# Shaping an antibody around a nuclear receptor's arginine

Near the end of a helix in this target sat an arginine, a side chain that offers a binder both a positive charge and a long, partly greasy stem. The target was a nuclear receptor domain-containing protein from Rhabditida, and the binder was an antibody Fv. All structures and outcomes described here came from computation, with nothing measured at the bench.

Target sequence: MDDLNCKPQIEYENCPVCGDRVSGYHYGLLTCESCKGFFKRTVQNKKSYQCSADQNCAVDKSCRKRCPHCRFQKCIQRGMKVEG

Starting design: VH: EVQLQQSGPELVQPGASVKISCKTSGYTIEYKMQHWVKQSHGKSLEWIGGILALVDLLSYKQSFKDKATLTVDKSSSTAYMELNSLTSEDSAVYYCATGLLEYWGQGTLVTVSA VL: DILLTQSPAILSVSPGERVSFSCRASQSVSKFLHWFQQRINGSPRLLIEYVTKLASGIPSRFSGSGSGTDFTLTINSVESEDIADYYCQQNDESPPTFGSGTKLEIK

Predicted structure:
């Protein structure tokens, strides 16, 4: 997957969920370690989150913990997969 | 093979409600986001919302928050969308789709009589 | 919401010609831009994901390029089965949104 340039292969340096540094391919998307762990915990523990705003909260490295609903929503929307 | 089979067309009166079904096969329904998309005649596609039943994730486009209700029945592998307080502006084809929109149902025509 | 503007609204070409579809986003969507085909009386069909990756079963005559705000879908040599409407779609920000569409016609 790619977040950079107009080339045949896609390459991400920044996590497409939060912008932190990519550590590898996790759950079908190149992500950081923090989003890997967050996604894993959410799925394994079947956690349900609620958003107190408009389901469009900022999710960047400094803000990713403020709304877990929007963070997980972005994980799913950007391509992280439960079944691999 | 993944398949999404939607319920048949609906002709309803203004103010009524309608519940559209989307029966899925070829995957475990609670592990994929189930999306609903509206397409008015001759117009583009408009995302309504989605549900990921595994973790009770419900996401709606703001304009549909009070119009649509999304549910999943895991035992029958069926996703549902209920539309309430129907007006002529709700007349459209409604699609279900799954995952990253890689599989789509055949669409359900809803016609709200003037 | 991110607005995706496709131009032109209608492309009319002869079989075998190369054709390109334009999609422009109101703000950067990075590489979270995808392309769909919708034939008459059909459901949307995923063609290309993440700007350039062909979806399963899609012929190699389809390709995608671009980044940020400007994206292009290209059919290398148009075939009659390619008569359809084409939509770009972004999932960079919620809600996901679709472009205005471009109709491909055969002369």
């Amino acid at each position: 997957m790619d977040d950079l340039n107009c080339k045949p292969q896609i390459e991400y340096e920044n996590c497409p969920v939060c912008g932190d540094r990519v550590s590898g391919y996790h759950y079908g998307l190149l992500t950081c370690e923090s989003c890997k762990g967050f996604f894993k915990r959410t799925v394994q523990n079947k956690k349900s989150y609620q958003c107190s705003a408009d389901q469009n909260c900022a999710v960047d490295k400094s803000c990713r913990k403020r709304c877990p609903h929007c963070r997980f929503q972005k994980c799913i929307q950007r391509g992280m997969k439960v079944e691999g | 093979e993944v398949q999404l089979q939607q319920s048949g067309p609906e002709l309803v009166q203004p103010g009524a409600s309608v519940k559209i079904s989307c029966k899925t096969s070829g995957y475990t329904i609670e592990y994929k986001m189930q999306h609903w998309v509206k397409q008015s005649h001759g117009k583009s596609l408009e995302w309504i919302g989605g549900i990921l039943a595994l973790v009770d994730l419900l996401s709606y486009k703001q304009s549909f928050k009070d119009k649509a209700t999304l549910t999943v029945d895991k035992s029958s592998s069926t996703a549902y969308m209920e539309l309430n307080s129907l007006t002529s502006e709700d007349s459209a084809v409604y699609y279900c789709a799954t995952g990253l929109l890689e599989y789509w149902g055949q669409g359900t025509l809803v016609t709200v009589s003037a | 919401d991110i607005l995706l503007t496709q131009s032109p609204a209608i492309l009319s070409v002869s079989p075998g010609e190369r054709v390109s579809f334009s999609c422009r986003a109101s703000q950067s969507v990075s590489k979270f831009l995808h392309w769909f085909q919708q034939r008459i009386n059909g459901s949307p069909r995923l063609l290309i994901e993440y700007v350039t990756k062909l979806a399963s079963g899609i012929p190699s005559r389809f390709s995608g390029s671009g980044s940020g705000t400007d994206f292009t879908l290209t059919i290398n040599s148009v075939e009659s089965e390619d008569i359809a409407d084409y939509y770009c779609q972004q999932n960079d920000e919620s809600p996901p949104t679709f472009g205005s569409g471009t109709k491909l016609e055969i002369k």

HC and LC mark the binder's heavy and light chains, each numbered sequentially rather than by an antibody scheme. Residues with neither label belong to the target. At the start, the LC loops surrounded that arginine, Arg78, while the second HC loop lay against Phe72 and Ile76. Each round altered the current lead and was compared with it.

## Round 1: HC Tyr31 to Lys

HC Tyr31, in the first HC loop, rested against Val82 and Glu83. The swap to Lys was predicted to be harmless, and the lead stayed put. Lysine touched the same residues, suggesting that its carbon chain could stand in for the ring.

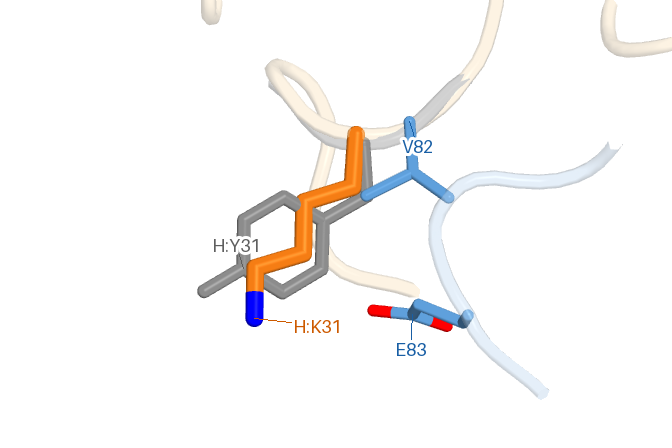
HC Tyr31 to Lys beside Val82 and Glu83, with the old side chain gray, the new one orange and target residues blue. Only one of the repeated predictions is pictured each time, with dashes for its possible hydrogen bonds; the text follows the consensus of the predictions, so the two can differ.

## Round 2: HC Leu58 to Phe, HC Ser59 to Gly, LC Ser94 to Gly

HC Leu58 made backbone hydrogen bonds to Gln55 and His69, HC Ser59 bonded to Gln73, and LC Ser94 only grazed the target. The trio ranked about level and was set aside. Both HC positions lost their bonds, while LC Gly94 gained a backbone bond to Gln77 and LC Glu93 paired with Lys74. Gains and losses may have cancelled.

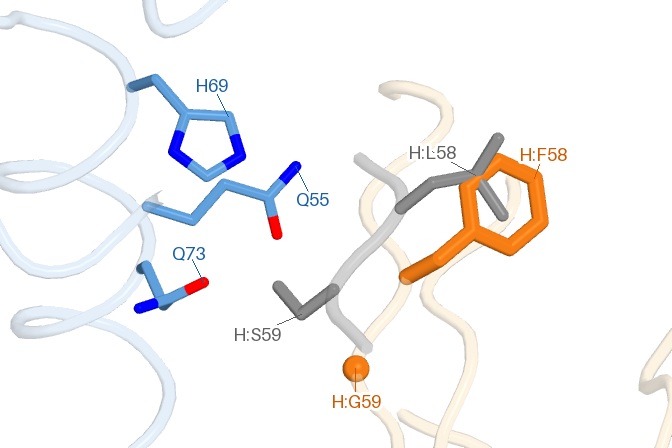
HC Leu58 to Phe and HC Ser59 to Gly, with Gln55, His69 and Gln73.

## Round 3: LC Asn91 to Ile

LC Asn91, in the third LC loop, hydrogen-bonded to the backbone of Gln77. With Ile there, the design ranked better and became the current lead. Isoleucine kept a bond to Gln77 through its own backbone and added packing against Arg78. A nonpolar neighbor probably suited the arginine's stem, although contacts also shifted elsewhere.

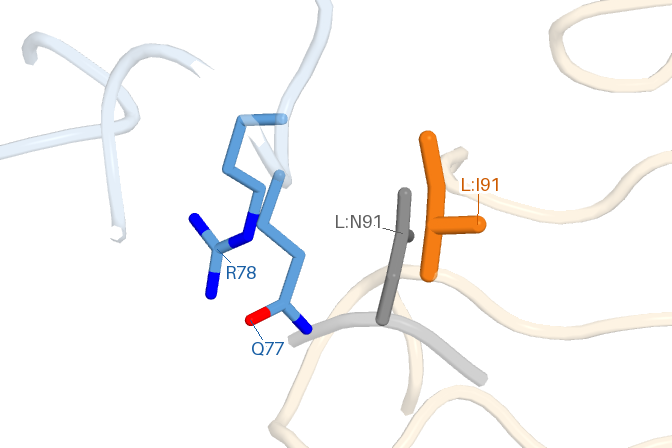
LC Asn91 to Ile, with Gln77 and Arg78.

## Round 4: HC Tyr31 to Phe, LC Phe32 to Arg

HC Tyr31 touched Val82, and LC Phe32, in the first LC loop, nestled against Pro16, Leu29 and Arg78. Together the swaps were computed to be unfavorable. HC Phe31 kept Val82 and reached Gly84, but LC Arg32 lost Pro16 and Leu29 and brought a positive charge close to Arg78. Lost packing and repulsion were the likelier culprits.

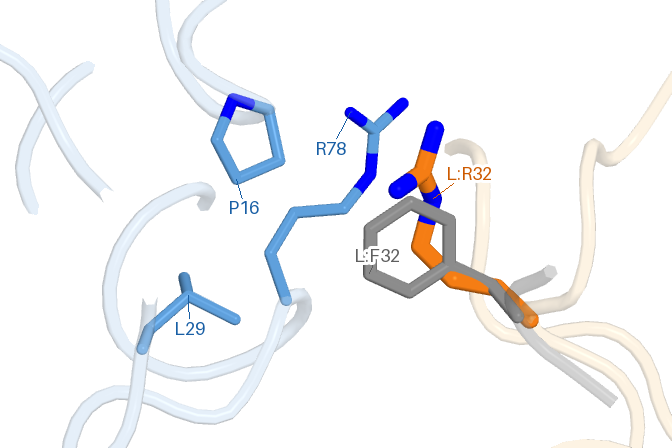
LC Phe32 to Arg, with Pro16, Leu29 and Arg78.

## Round 5: HC Leu57 to Arg, LC Glu93 to Asp

HC Leu57 lay across His69, Phe72, Gln73 and Ile76, while LC Glu93 made a backbone bond to Gln77. This pair ranked far worse. The complex could not be modelled reliably, so there were no new contacts to read. Forcing a charge onto a largely nonpolar helix face was a plausible cause, but neither swap was tested alone.

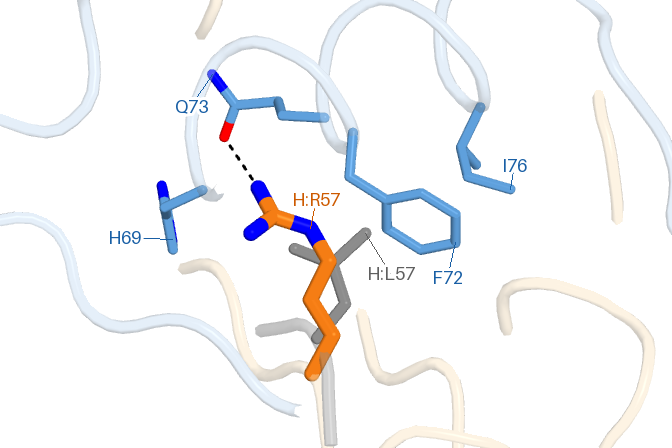
HC Leu57 to Arg, with His69, Phe72, Gln73 and Ile76.

## Round 6: LC Asp92 to Gln

LC Asp92 held Arg78 through a salt bridge and a backbone hydrogen bond. Gln was expected to leave affinity essentially unchanged and was not kept. It preserved the backbone bond and traded the charge pairing for packing, which implied that the salt bridge was replaceable.

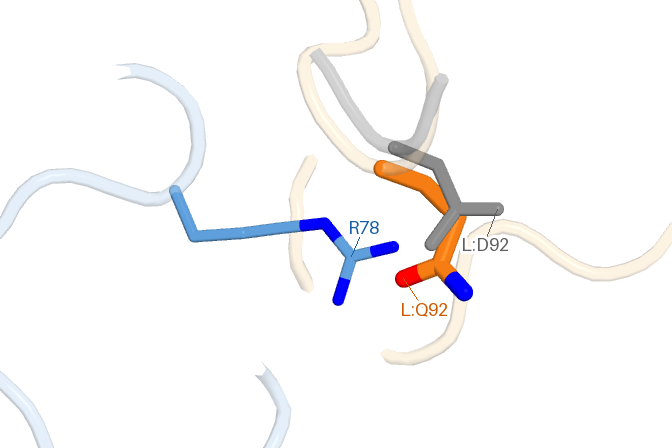
LC Asp92 to Gln beside Arg78.

## Round 7: LC Glu93 to Asn

The backbone of LC Glu93 bonded to Gln77. Substituting Asn made no real difference to the ranking, so Glu remained. Asparagine merely brushed Arg78, while HC Asp56 picked up a bond to Ser48. Position 93 seemed to contribute little.

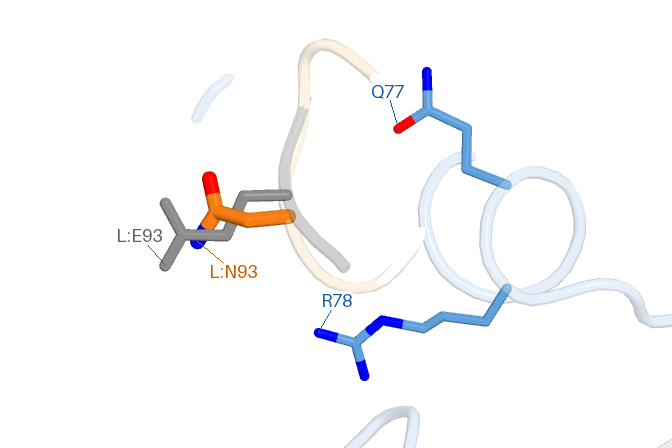
LC Glu93 to Asn, with Gln77 and Arg78.

## Round 8: HC Tyr31, LC Phe32 and LC Ile91, each to Leu

HC Tyr31 touched Val82, LC Phe32 spanned Pro16, Leu29 and Arg78, and LC Ile91 contacted Gln77 and Arg78. The combination was expected to reduce affinity. HC Leu31 kept its contact, but LC Leu32 reached only Arg78, LC Leu91 retained just a backbone bond, now to Arg78, and LC Tyr50 lost its bond to that residue's backbone. Shape apparently mattered as well as greasiness.

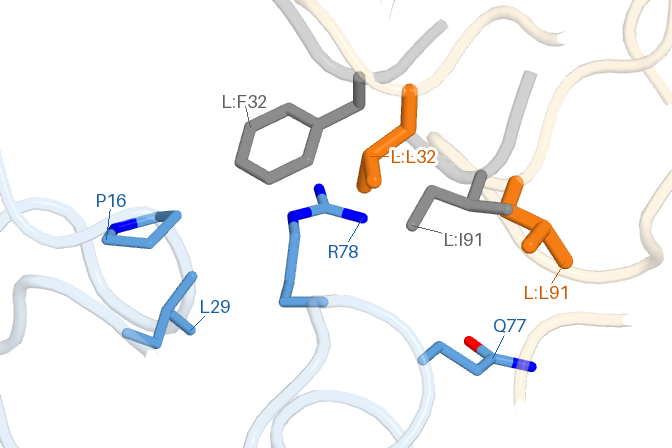
LC Phe32 to Leu and LC Ile91 to Leu, with Pro16, Leu29, Gln77 and Arg78.

## Round 9: LC Asp92 to Tyr, LC Pro96 to Arg

LC Asp92 still formed its salt bridge with Arg78, and LC Pro96, further along the loop, had no consistent contact. The pair was predicted to be helpful, and both swaps entered the lead. LC Tyr92 packed against Arg78 and kept the backbone bond, while LC Arg96 reached the backbone of Ile76. Aromatic rings often pair well with arginine, and carbonyls near a helix end readily accept hydrogen bonds, so either swap could have contributed.

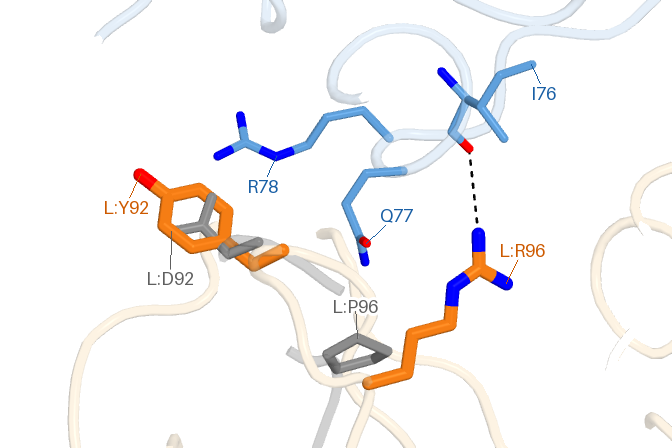
LC Asp92 to Tyr and LC Pro96 to Arg, with Ile76, Gln77 and Arg78.

## Round 10: LC Glu93 to Tyr

By now LC Glu93 only skimmed Gln77 and Arg78. Tyr was computed to be neutral, and the lead held. It made a backbone bond to Gln77, while LC Arg96 lost its bond to Ile76. The ring found no packing of its own, again suggesting a tolerant position.

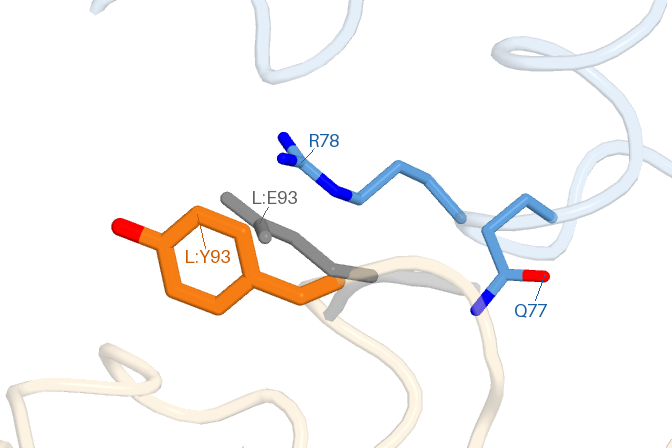
LC Glu93 to Tyr, with Gln77 and Arg78.

## Round 11: HC Leu54 to Gln, LC Phe32 to Tyr

HC Leu54, in the second HC loop, leaned on Val43 and Lys46, and LC Phe32 covered Pro16, Leu29 and Arg78. These swaps were predicted to be very harmful. HC Gln54 kept its neighbors and added a bond to the Val43 backbone, while LC Tyr32 lost Leu29 and LC Arg96 released Ile76. Burying polar groups may have been costly, but the contacts did not explain so large a drop.

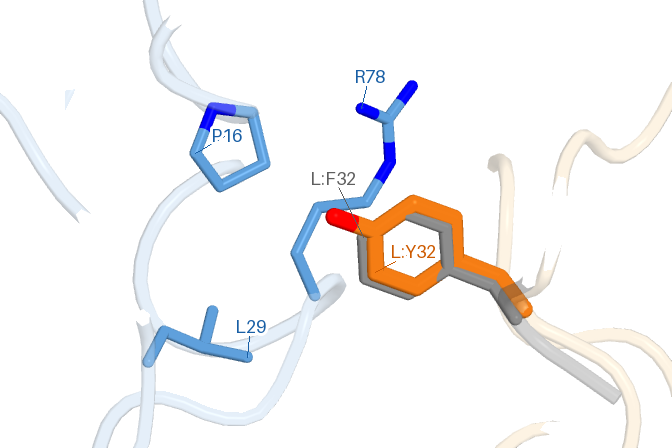
LC Phe32 to Tyr, with Pro16, Leu29 and Arg78.

## Round 12: LC Phe32 to Glu

Here only LC Phe32 changed, at its spot against Pro16, Leu29 and Arg78. The Glu variant ranked worse. It touched Arg78 without forming a salt bridge and lost both Pro16 and Leu29. This isolated swap suggested that nonpolar packing mattered more here than an opposite charge.

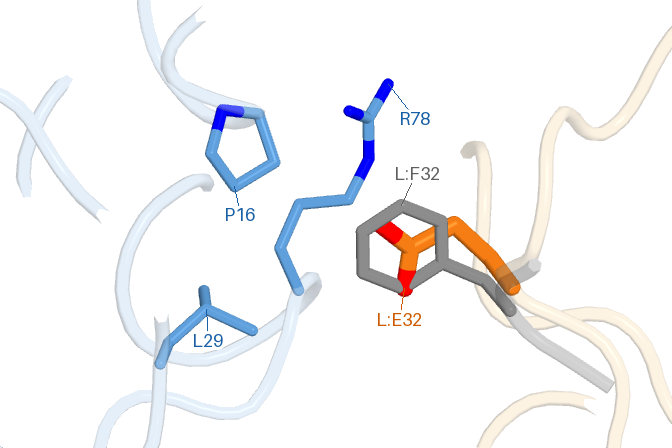
LC Phe32 to Glu, with Pro16, Leu29 and Arg78.

## Round 13: HC Leu54 to Tyr, HC Leu58 to Met

HC Leu54 sat against Val43 and Lys46, whereas HC Leu58 hardly reached Gln55. The result was computed to be unfavorable. HC Tyr54 added Val82 and a bond to the Val43 backbone, and HC Met58 stayed peripheral. However, HC Lys74 came near the like-charged Lys46, LC Tyr50 left Leu29, and LC Arg96 lost Ile76. The bulkier ring may have nudged the whole binder out of place.

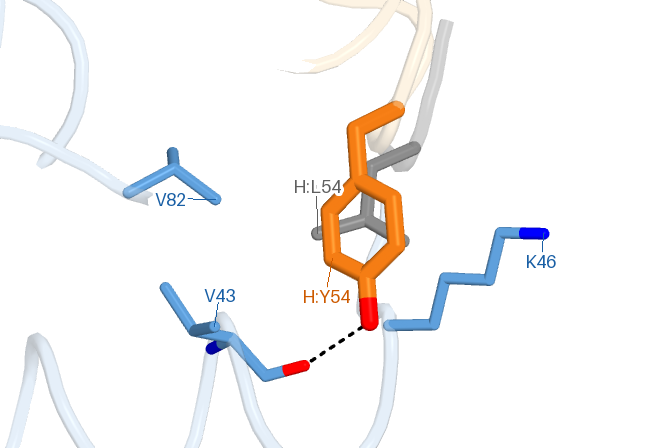
HC Leu54 to Tyr, with Val43, Lys46 and Val82.

## Round 14: LC Val51 to Thr

LC Val51, in the second LC loop, made no lasting contact with the target. Thr was predicted to be harmless but was not adopted. It also stayed clear of the target, which probably explained the flat result, though LC Arg96 gained a bond to the Gln77 backbone.

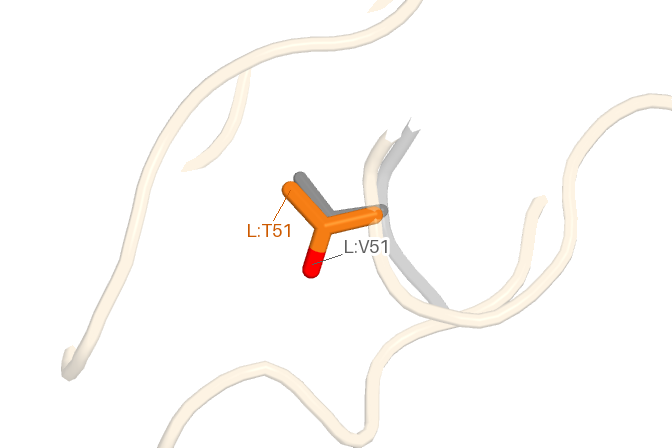
LC Val51 to Thr, with no target residue near enough to draw.

## Round 15: HC Tyr31 to Leu, HC Gly99 to Asn, LC Tyr92 to Trp

HC Tyr31 touched Val82, HC Gly99 in the third HC loop had no regular partner, and LC Tyr92 lay against Arg78. The set was expected to enhance affinity and became the current lead. LC Trp92 kept the packing and backbone bond, HC Asn99 reached Lys81, and HC Leu31 only grazed Val82. LC Glu93 also formed a salt bridge with Arg78, and LC Arg96 added a bond to the Gln77 backbone. A broader ring and a new foothold might both have helped, but the credit could not be divided.

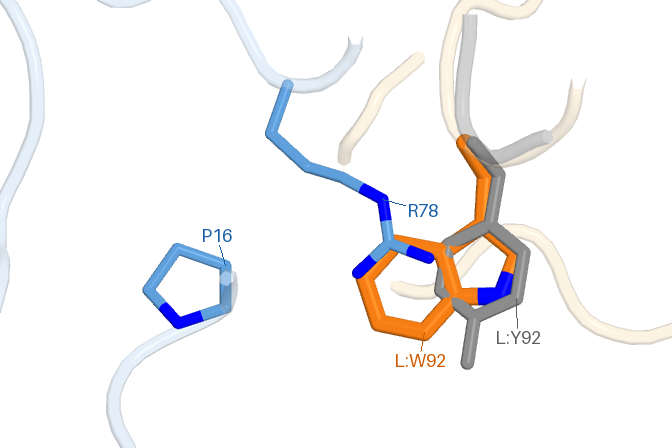
LC Tyr92 to Trp, with Pro16 and Arg78.

## Round 16: HC Asp56 to Leu, LC Phe32 to Ile

HC Asp56 lightly touched Ser48, and LC Phe32 still bridged Pro16, Leu29 and Arg78. The design carrying both swaps ranked worse. HC Leu56 packed against Ser48, but LC Ile32 lost Pro16 and scarcely reached the other two. Isoleucine probably lacked the ring's reach.

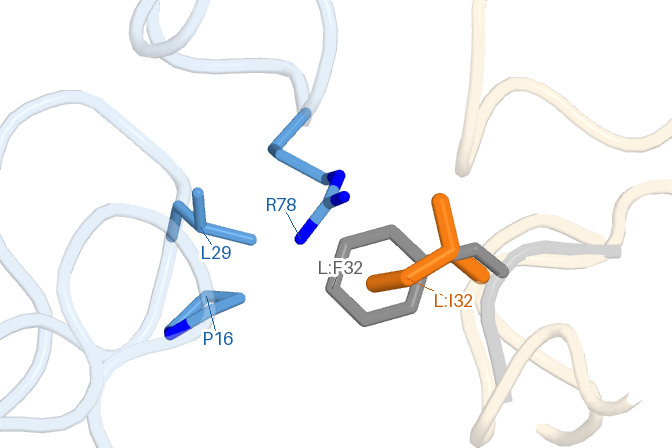
LC Phe32 to Ile, with Pro16, Leu29 and Arg78.

## The resulting design

The round 15 design was the best overall, ranking far better than the start with a confidently predicted interface. It carried HC Tyr31 to Leu, HC Gly99 to Asn, LC Asn91 to Ile, LC Asp92 to Trp and LC Pro96 to Arg.

Final design: VH: EVQLQQSGPELVQPGASVKISCKTSGYTIELKMQHWVKQSHGKSLEWIGGILALVDLLSYKQSFKDKATLTVDKSSSTAYMELNSLTSEDSAVYYCATNLLEYWGQGTLVTVSA VL: DILLTQSPAILSVSPGERVSFSCRASQSVSKFLHWFQQRINGSPRLLIEYVTKLASGIPSRFSGSGSGTDFTLTINSVESEDIADYYCQQIWESPRTFGSGTKLEIK

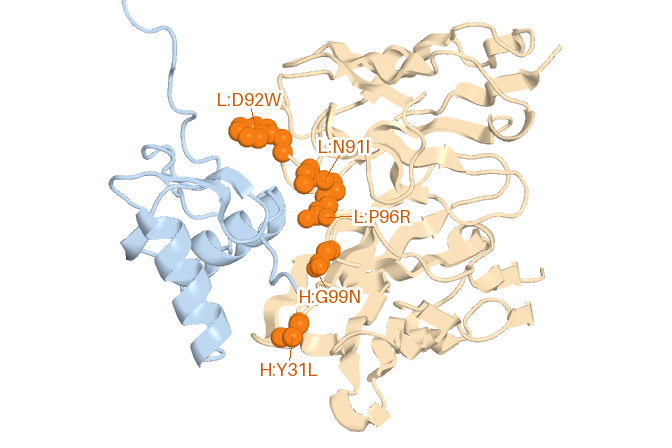
The whole final complex, with the target pale blue, the binder pale orange and side chains that differ from the start as orange spheres.

## What this target wants

The predictions favored surrounding Arg78 with nonpolar and aromatic side chains: Phe at LC 32, Ile at LC 91 and a large ring at LC 92. Only Ile91 earned its gain in isolation. Every design lacking LC Phe32 ranked worse, whether the replacement was charged, aliphatic or Tyr, although only Glu was tried alone.

Hydrogen bonds from LC Tyr50 and LC Arg96 to the target backbone at Ile76 through Arg78 completed that side, with HC Asn99 against Lys81 nearby. On the other side, the favored designs kept HC Met33, Leu52, Leu54, Val55 and Leu57 as a nonpolar surface over Val43, Lys46, Phe72 and Ile76.

HC 31, LC 51 and LC 93 tolerated change. The predictions argued against a charge at LC 32 and, from combined swaps only, against Arg at HC 57 or Gln or Tyr at HC 54.